Researcher: One aspartate stands out on our target, a PTS EIIB type-1 domain-containing protein, because three nanobody residues converge on it. Numbering runs sequentially along each chain.

Target: MASKAEKIVAGLGGLDNIEEVEGCITRLRTEVHDASLVDEAALKAAGAHGVVKMGTAIQVVIGTDADPIAAEIEDMM

Starting nanobody: QVQLVESGGGMVQPGGSLRLSCAASGFIFSLWSMSWVRRAPGKGPEWVSTIYPIGGKTDYADSVKGRFTISRDNAKNTLYLQMNSLKPEDTALYYCAKREYPGGEPAYYWGQGTQVTVSS

A model of the two together, with the target as the first chain:
């Protein structure tokens, strides 16, 4: 079964699409290679409350588990 | 140790069909985009198709749209290419490819390939 971190990675377009990820309180702050691969509906299904796209900078509002999720994603990379 | 092993190639007549398979290991297959790339005799590599980890999103080169279908089975770590309505110009060595960004620049890792020959 896919974890919350894995579902978020898939919604960001896969591990190959993620350049950088860090946690910031309730947000994942990410940089991706191709923003068109970011699937907001999939991110919301994974537990995101919102997604903010500014070019290739993608913020995923997930709640207070942002830091542990960022750490899980970094371990996959 | 990333490994990609292609299979399913062969010789077919024009209009025929083949299904290529690629067994993948050594990385988190389900979270990675996968591609097919081919190399015709005397030519450089040509991108054929990509399948992304989310929503079954796919992309195809114009030369194969409507004839080829890329798919994946994440439970089996296997990538597929269904090739229909094959033409002599589809003759090539077909590679399963994994895209990476070493140093921020795209590069492919690929296997040994499987030969497809369409004889007219």
């Amino acid at each position: 079964m896919a974890s919350k971190a894995e579902k978020i990675v898939a919604g960001l377009g896969g591990l190959d699409n993620i350049e950088e990820v860090e946690g910031c309180i309730t947000r994942l702050r990410t940089e991706v290679h191709d923003a068109s691969l970011v699937d907001e509906a999939a991110l919301k299904a994974a537990g995101a409350h919102g997604v903010v796209k500014m070019g290739t900078a993608i913020q995923v509002v997930i709640g207070t588990d942002a830091d542990p999720i960022a750490a899980e994603i970094e371990d996959m990379m | 140790q990333v490994q990609l092993v292609e299979s399913g190639g062969g010789m077919v007549q024009p209009g025929g069909s083949l299904r290529l398979s690629c067994a993948a290991s050594g990385f988190i297959f389900s979270l990675w985009s996968m591609s097919w790339v081919r190399r015709a005799p005397g030519k450089g590599p040509e991108w054929v198709s990509t399948i992304y980890p989310i929503g079954g999103k796919t992309d195809y080169a114009d030369s194969v749209k409507g004839r080829f279908t890329i798919s994946r089975d994440n439970a089996k770590n296997t990538l597929y290419l269904q090739m229909n309505s094959l033409k002599p110009e589809d003759t090539a060595l077909y590679y399963c490819a994994k895209r990476e960004y070493p140093g921020g620049e795209p590069a492919y890792y690929w296997g040994q390939g499987t030969q497809v020959t369409v004889s007219s």

Modeller: That is target D16, met by binder W32, S33 and Y101. Nearby, binder I28, L31 and W32 surround target L15. All structures and binding outcomes here are computed, with none measured at the bench.

Researcher: Binder I54 touches target A10 and A42, while R99 grazes target D16. Does I54→L/R99→K do anything to binding?

Modeller: Yes, it strengthens predicted binding, making this candidate the template for further mutations. L54 meets target A2 and A10, K99 still grazes D16, and binder P53 gains target A10. Leucine may seat the loop better, though neither mutation is isolated.

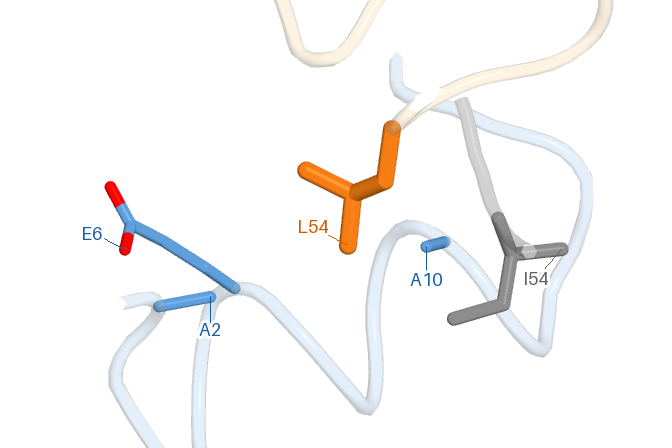
I54→L by target A2, E6 and A10, with the old side chain gray, the new orange and target residues blue. Only one of the repeated predictions is pictured each time, with dashes for its possible hydrogen bonds; the text goes by what most predictions agree on, which may be fewer bonds.

Researcher: Binder P53 rests on target A10, G13 and G14. True or false: with P53→Q, the binder no longer matches the template.

Modeller: True, predicted binding is far weaker. No reliable pose emerges; glutamine is probably too long and polar for this close approach.

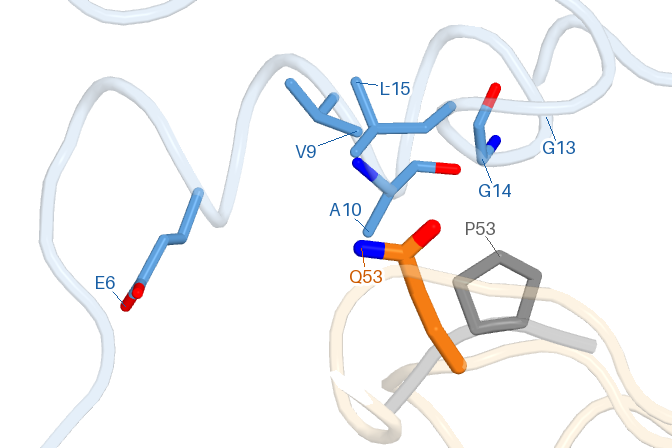
P53→Q by target A10, G13 and G14.

Researcher: Binder S33 hydrogen-bonds to target D16, and Y101 touches target D16 and H33. Does S33→E/Y101→R bind more tightly than the template?

Modeller: No, modelled binding is much weaker, with no dependable pose. Glutamate may repel the aspartate, but losing the aromatic ring could also matter.

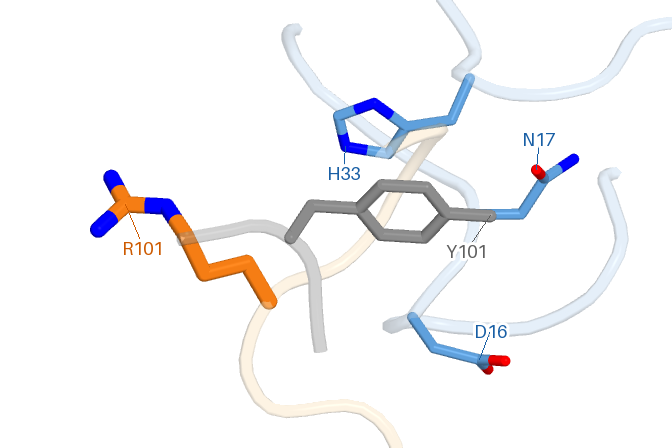
Y101→R by target D16, N17 and H33.

Researcher: Binder L31 contacts target E6, V9, L15 and M76, sharing a backbone hydrogen bond with L15. Suppose L31→N were introduced?

Modeller: Binding is expected to weaken sharply. The pose becomes uncertain, plausibly because a polar amide cannot replace leucine's hydrophobic packing.

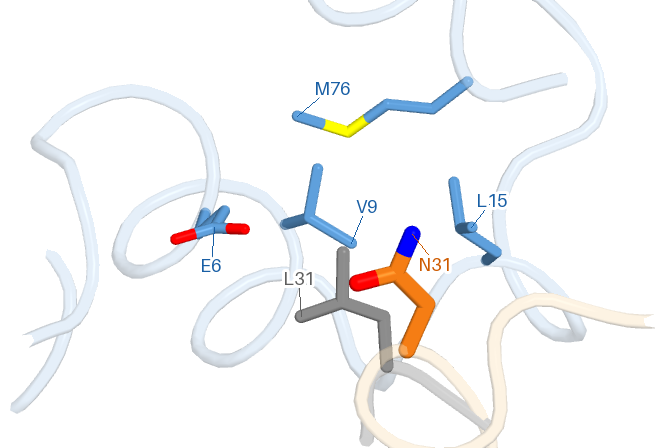
L31→N by target E6, V9, L15 and M76.

Researcher: Is the binder improved by P53→V, replacing the proline over target A10, G13 and G14?

Modeller: In the predictions it appears so, and this becomes the template. V53 touches target A10 and G14, binder L54 gains target D39, and binder Y101 leaves target D16. Compact, nonpolar valine probably suits a surface with so little side-chain bulk.

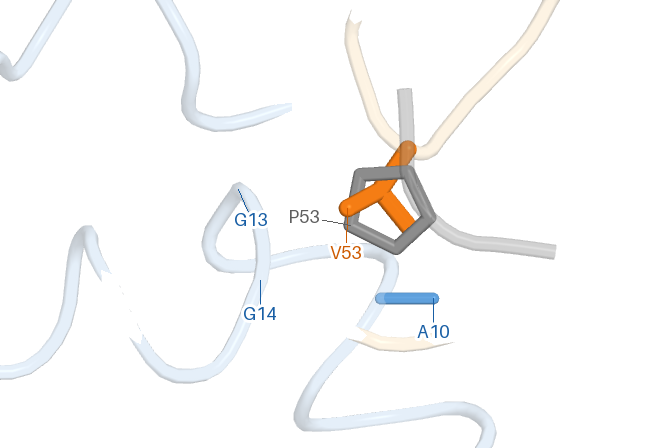
P53→V by target A10, G13 and G14.

Researcher: Binder V53 meets target A10 and G14, L54 target A10 and D39, and Y101 target H33. Characterise the outcome of V53→T/L54→M/Y101→H.

Modeller: Severely impaired predicted binding, without a credible pose. Burying threonine's hydroxyl may be costly, but any of the three could contribute.

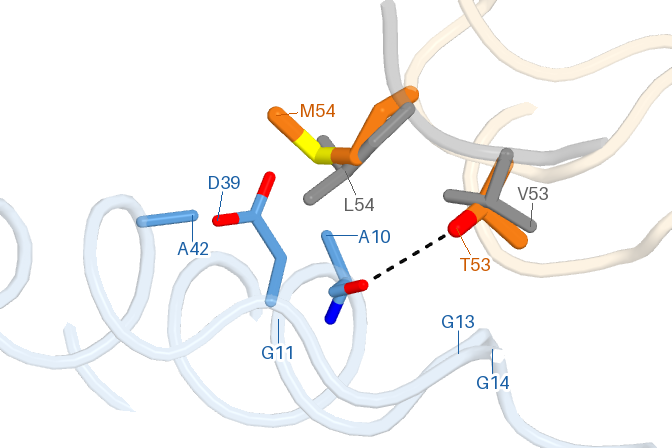
V53→T/L54→M by target A10, G14 and D39.

Researcher: Binder L31 lies against target E6, V9 and L15. Does L31→E affect binding at all?

Modeller: Yes, it greatly weakens computed binding, leaving no trustworthy pose. A carboxylate likely fares poorly on a hydrophobic patch beside acidic target E6.

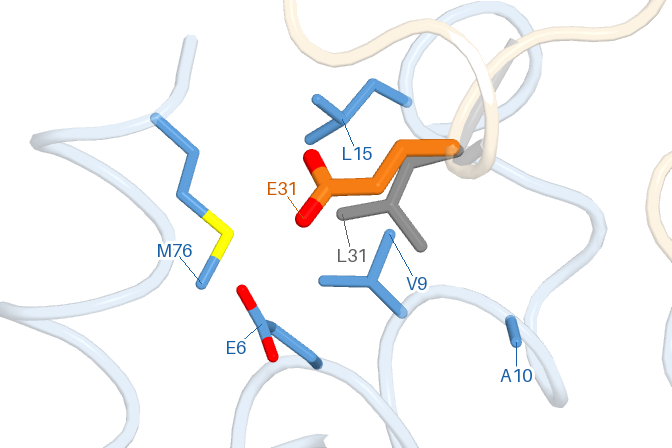
L31→E by target E6, V9 and L15.

Researcher: Binder L54 touches target A10 and D39. True or false: L54→V binds less well than the template.

Modeller: True, as modelled. V54 keeps both partners, so the contacts don't explain it; perhaps the shorter side chain fits less snugly.

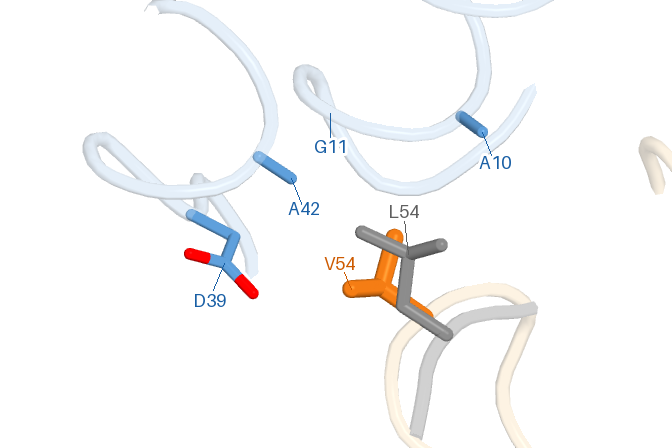
L54→V by target A10 and D39.

Researcher: Binder S33 hydrogen-bonds to target D16, K57 brushes target L37, and binder P106 has no lasting contact. Does S33→N/K57→R/P106→L bind more tightly?

Modeller: Yes, predicted binding is tighter, and all three enter the template. N33 keeps the bonds to target D16, packs against it, and adds a hydrogen bond to target G13's backbone. R57 skims target S36 and L37, while L106 stays uninvolved. The bridging amide is the likeliest explanation, though it isn't isolated.

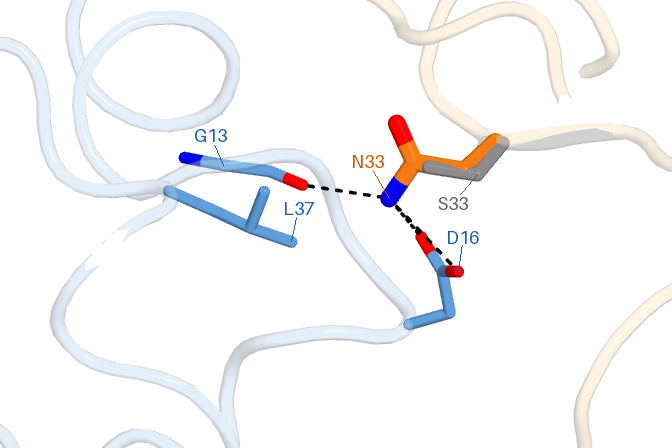
S33→N by target G13, D16 and L37.

Researcher: Binder I28 contacts target L15 and M76, and W32 target L15 and D16. What would happen with I28→L/W32→Y?

Modeller: Little change is predicted, so the template stays. Both keep their partners, suggesting that similar aliphatic and aromatic side chains can serve here.

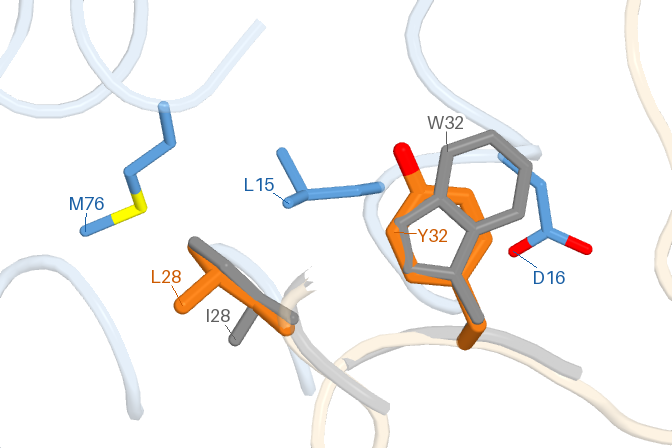
I28→L/W32→Y by target L15, D16 and M76.

Researcher: Binder L31 covers target E6, V9 and L15, N33 bridges target G13 and D16, and Y52 touches target L37. Is L31→Y/N33→D/Y52→F an improvement?

Modeller: It appears not; computed binding worsens greatly, with no convincing pose. Tyrosine may crowd the leucine's site and aspartate may repel target D16, but the three effects are entangled.

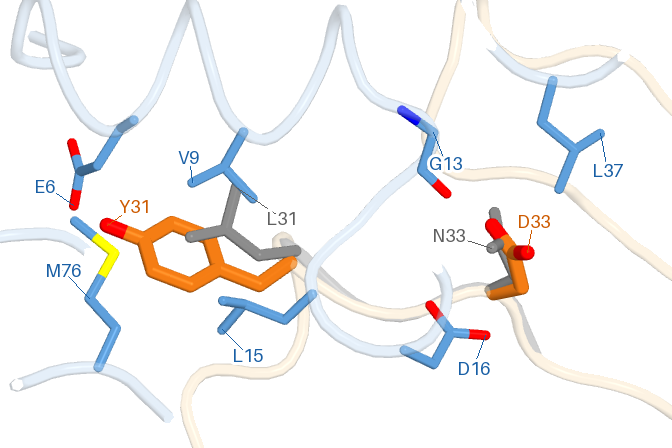
L31→Y/N33→D by target V9, G13, L15 and D16.

Researcher: Binder I28 meets target L15 and M76, N33 target G13 and D16, and Y101 target H33. Characterise I28→L/N33→L/Y101→N.

Modeller: Heavily impaired binding is predicted. L28 retains only target M76, and N101 has no stable partner. L33 keeps its packing and backbone bond to target D16 but cannot form side-chain hydrogen bonds, probably explaining part of the loss. New contacts from binder L31, V53 and R57 to target A10, G13 and L37, respectively, don't compensate.

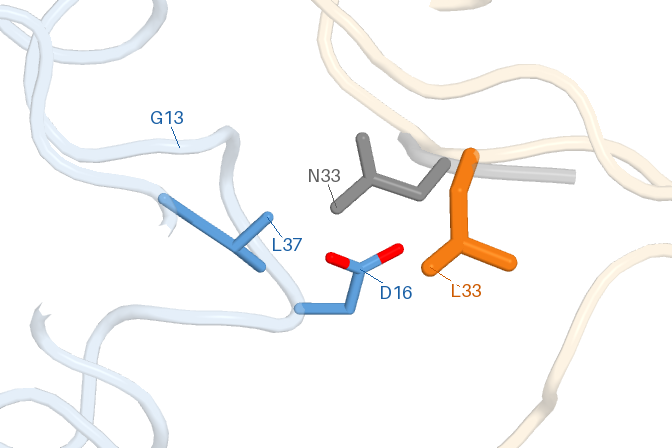
N33→L by target G13, D16 and L37.

Researcher: Does Y101→R alone, replacing the ring against target H33, do anything to binding?

Modeller: Yes, it weakens modelled binding drastically. R101 reaches target M77 instead. Binder V53 and R57 gain target G13 and L37, but binder I28 loses target L15 and M76. The ring may help orient the whole nanobody.

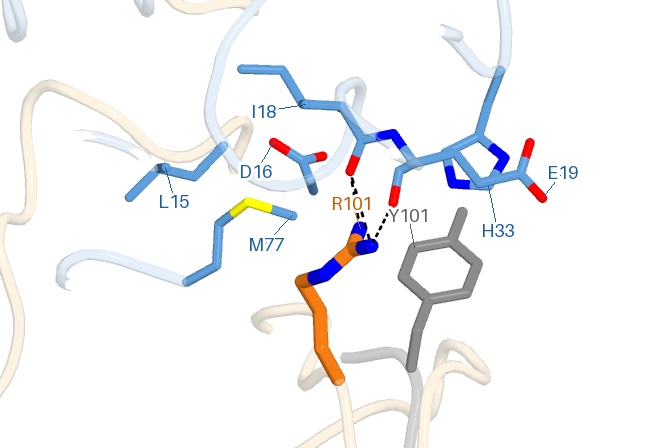
Y101→R by target D16, H33 and M77.

Researcher: Binder V53 and L54 together cover target A10, G14 and D39. True or false: V53→Q/L54→M falls short of the template.

Modeller: True, it is predicted to bind far less well. No reliable pose forms, echoing the earlier glutamine at 53, although methionine may contribute.

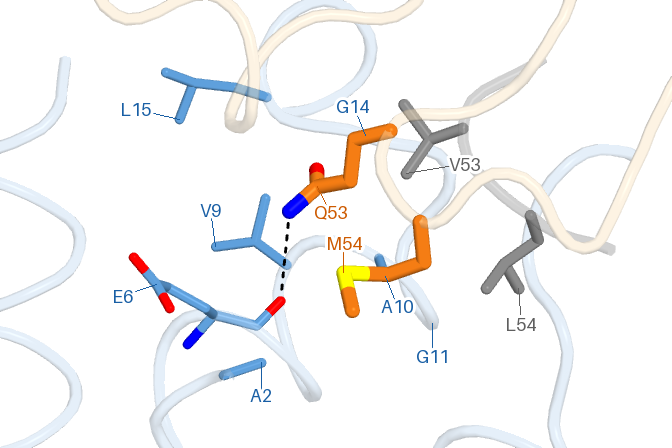
V53→Q/L54→M by target A2, A10 and G14.

Researcher: Binder R57 only skims target S36 and L37. Does R57→T bind more tightly than the template?

Modeller: No, computed binding is weaker. T57 makes no persistent contact, so a long side chain may be needed to reach this edge.

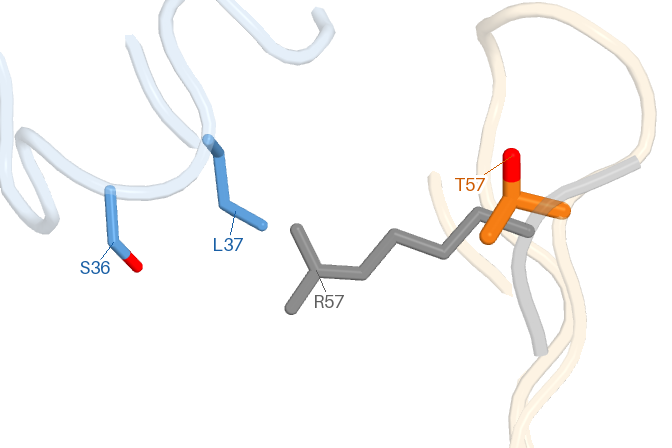
R57→T by target S36 and L37.

Researcher: Binder L31 touches target E6, V9 and L15, W32 target L15 and D16, and N33 target G13 and D16. Suppose L31→H/W32→V/N33→L were introduced?

Modeller: Predicted binding would fall steeply. The pose is unresolved, perhaps because hydrophobic packing and hydrogen bonding suffer together.

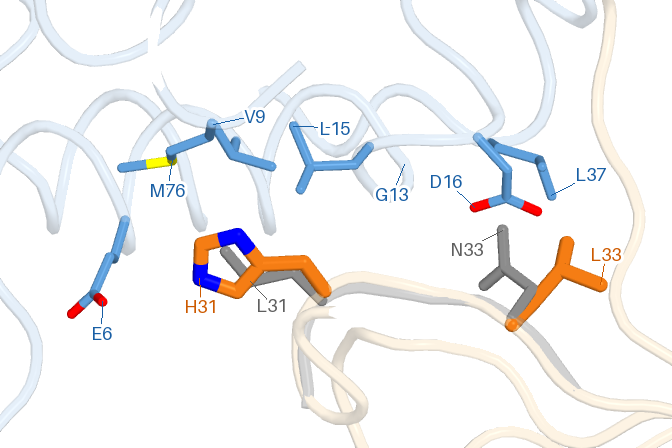
L31→H/N33→L by target V9, G13, L15 and D16.

Researcher: Binder N33 bonds to target G13 and D16, V53 meets target A10 and G14, and Y101 target H33. Is the binder improved by N33→R/V53→I/Y101→R?

Modeller: It appears not; modelled binding is far worse, with no dependable pose. Y101→R is already damaging alone, and extra bulk at 33 and 53 may add crowding.

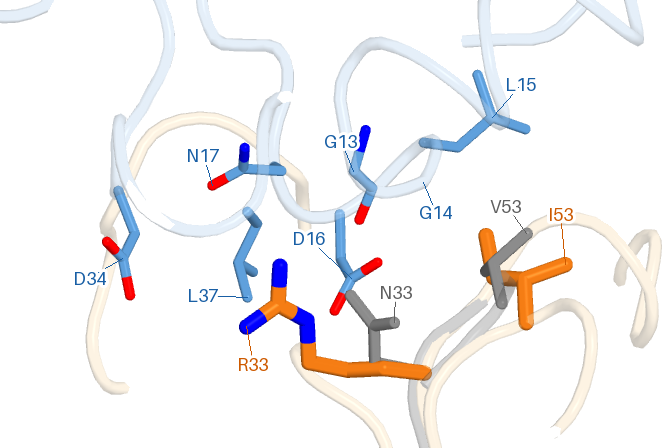
N33→R/V53→I by target G13, G14 and D16.

Researcher: Which candidate is best overall?

Modeller: The one carrying S33→N/P53→V/I54→L/K57→R/R99→K/P106→L. Its interface is confidently modelled, and its predicted binding is far better than the start's.

Final nanobody: QVQLVESGGGMVQPGGSLRLSCAASGFIFSLWNMSWVRRAPGKGPEWVSTIYVLGGRTDYADSVKGRFTISRDNAKNTLYLQMNSLKPEDTALYYCAKKEYPGGELAYYWGQGTQVTVSS

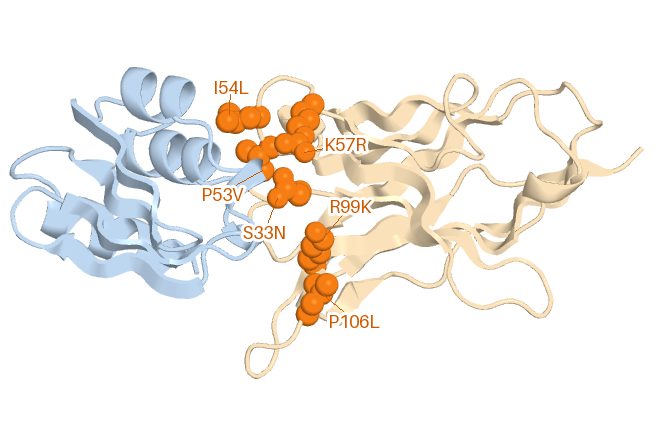
The final complex, with the target pale blue, the binder pale orange and side chains changed from the start as orange spheres.

Researcher: What does this target want from a binder?

Modeller: The predictions favor hydrophobic cover around target L15: leucine at binder 31, isoleucine or leucine at 28, and tryptophan or tyrosine at 32. Beside that, they favor asparagine at binder 33, bridging target D16 and the G13 backbone.

Over target A10, they prefer compact valine at binder 53 and leucine at 54. Binder Y52 rests on target L37, though its importance is never isolated, and binder Y101 on target H33. At binder 57, arginine is preferred to threonine.

They disfavor polar or acidic replacements at binder 31, glutamine at 53, valine at 54 and arginine at 101. Charged residues or leucine at binder 33 also look risky, although those appear only alongside other mutations.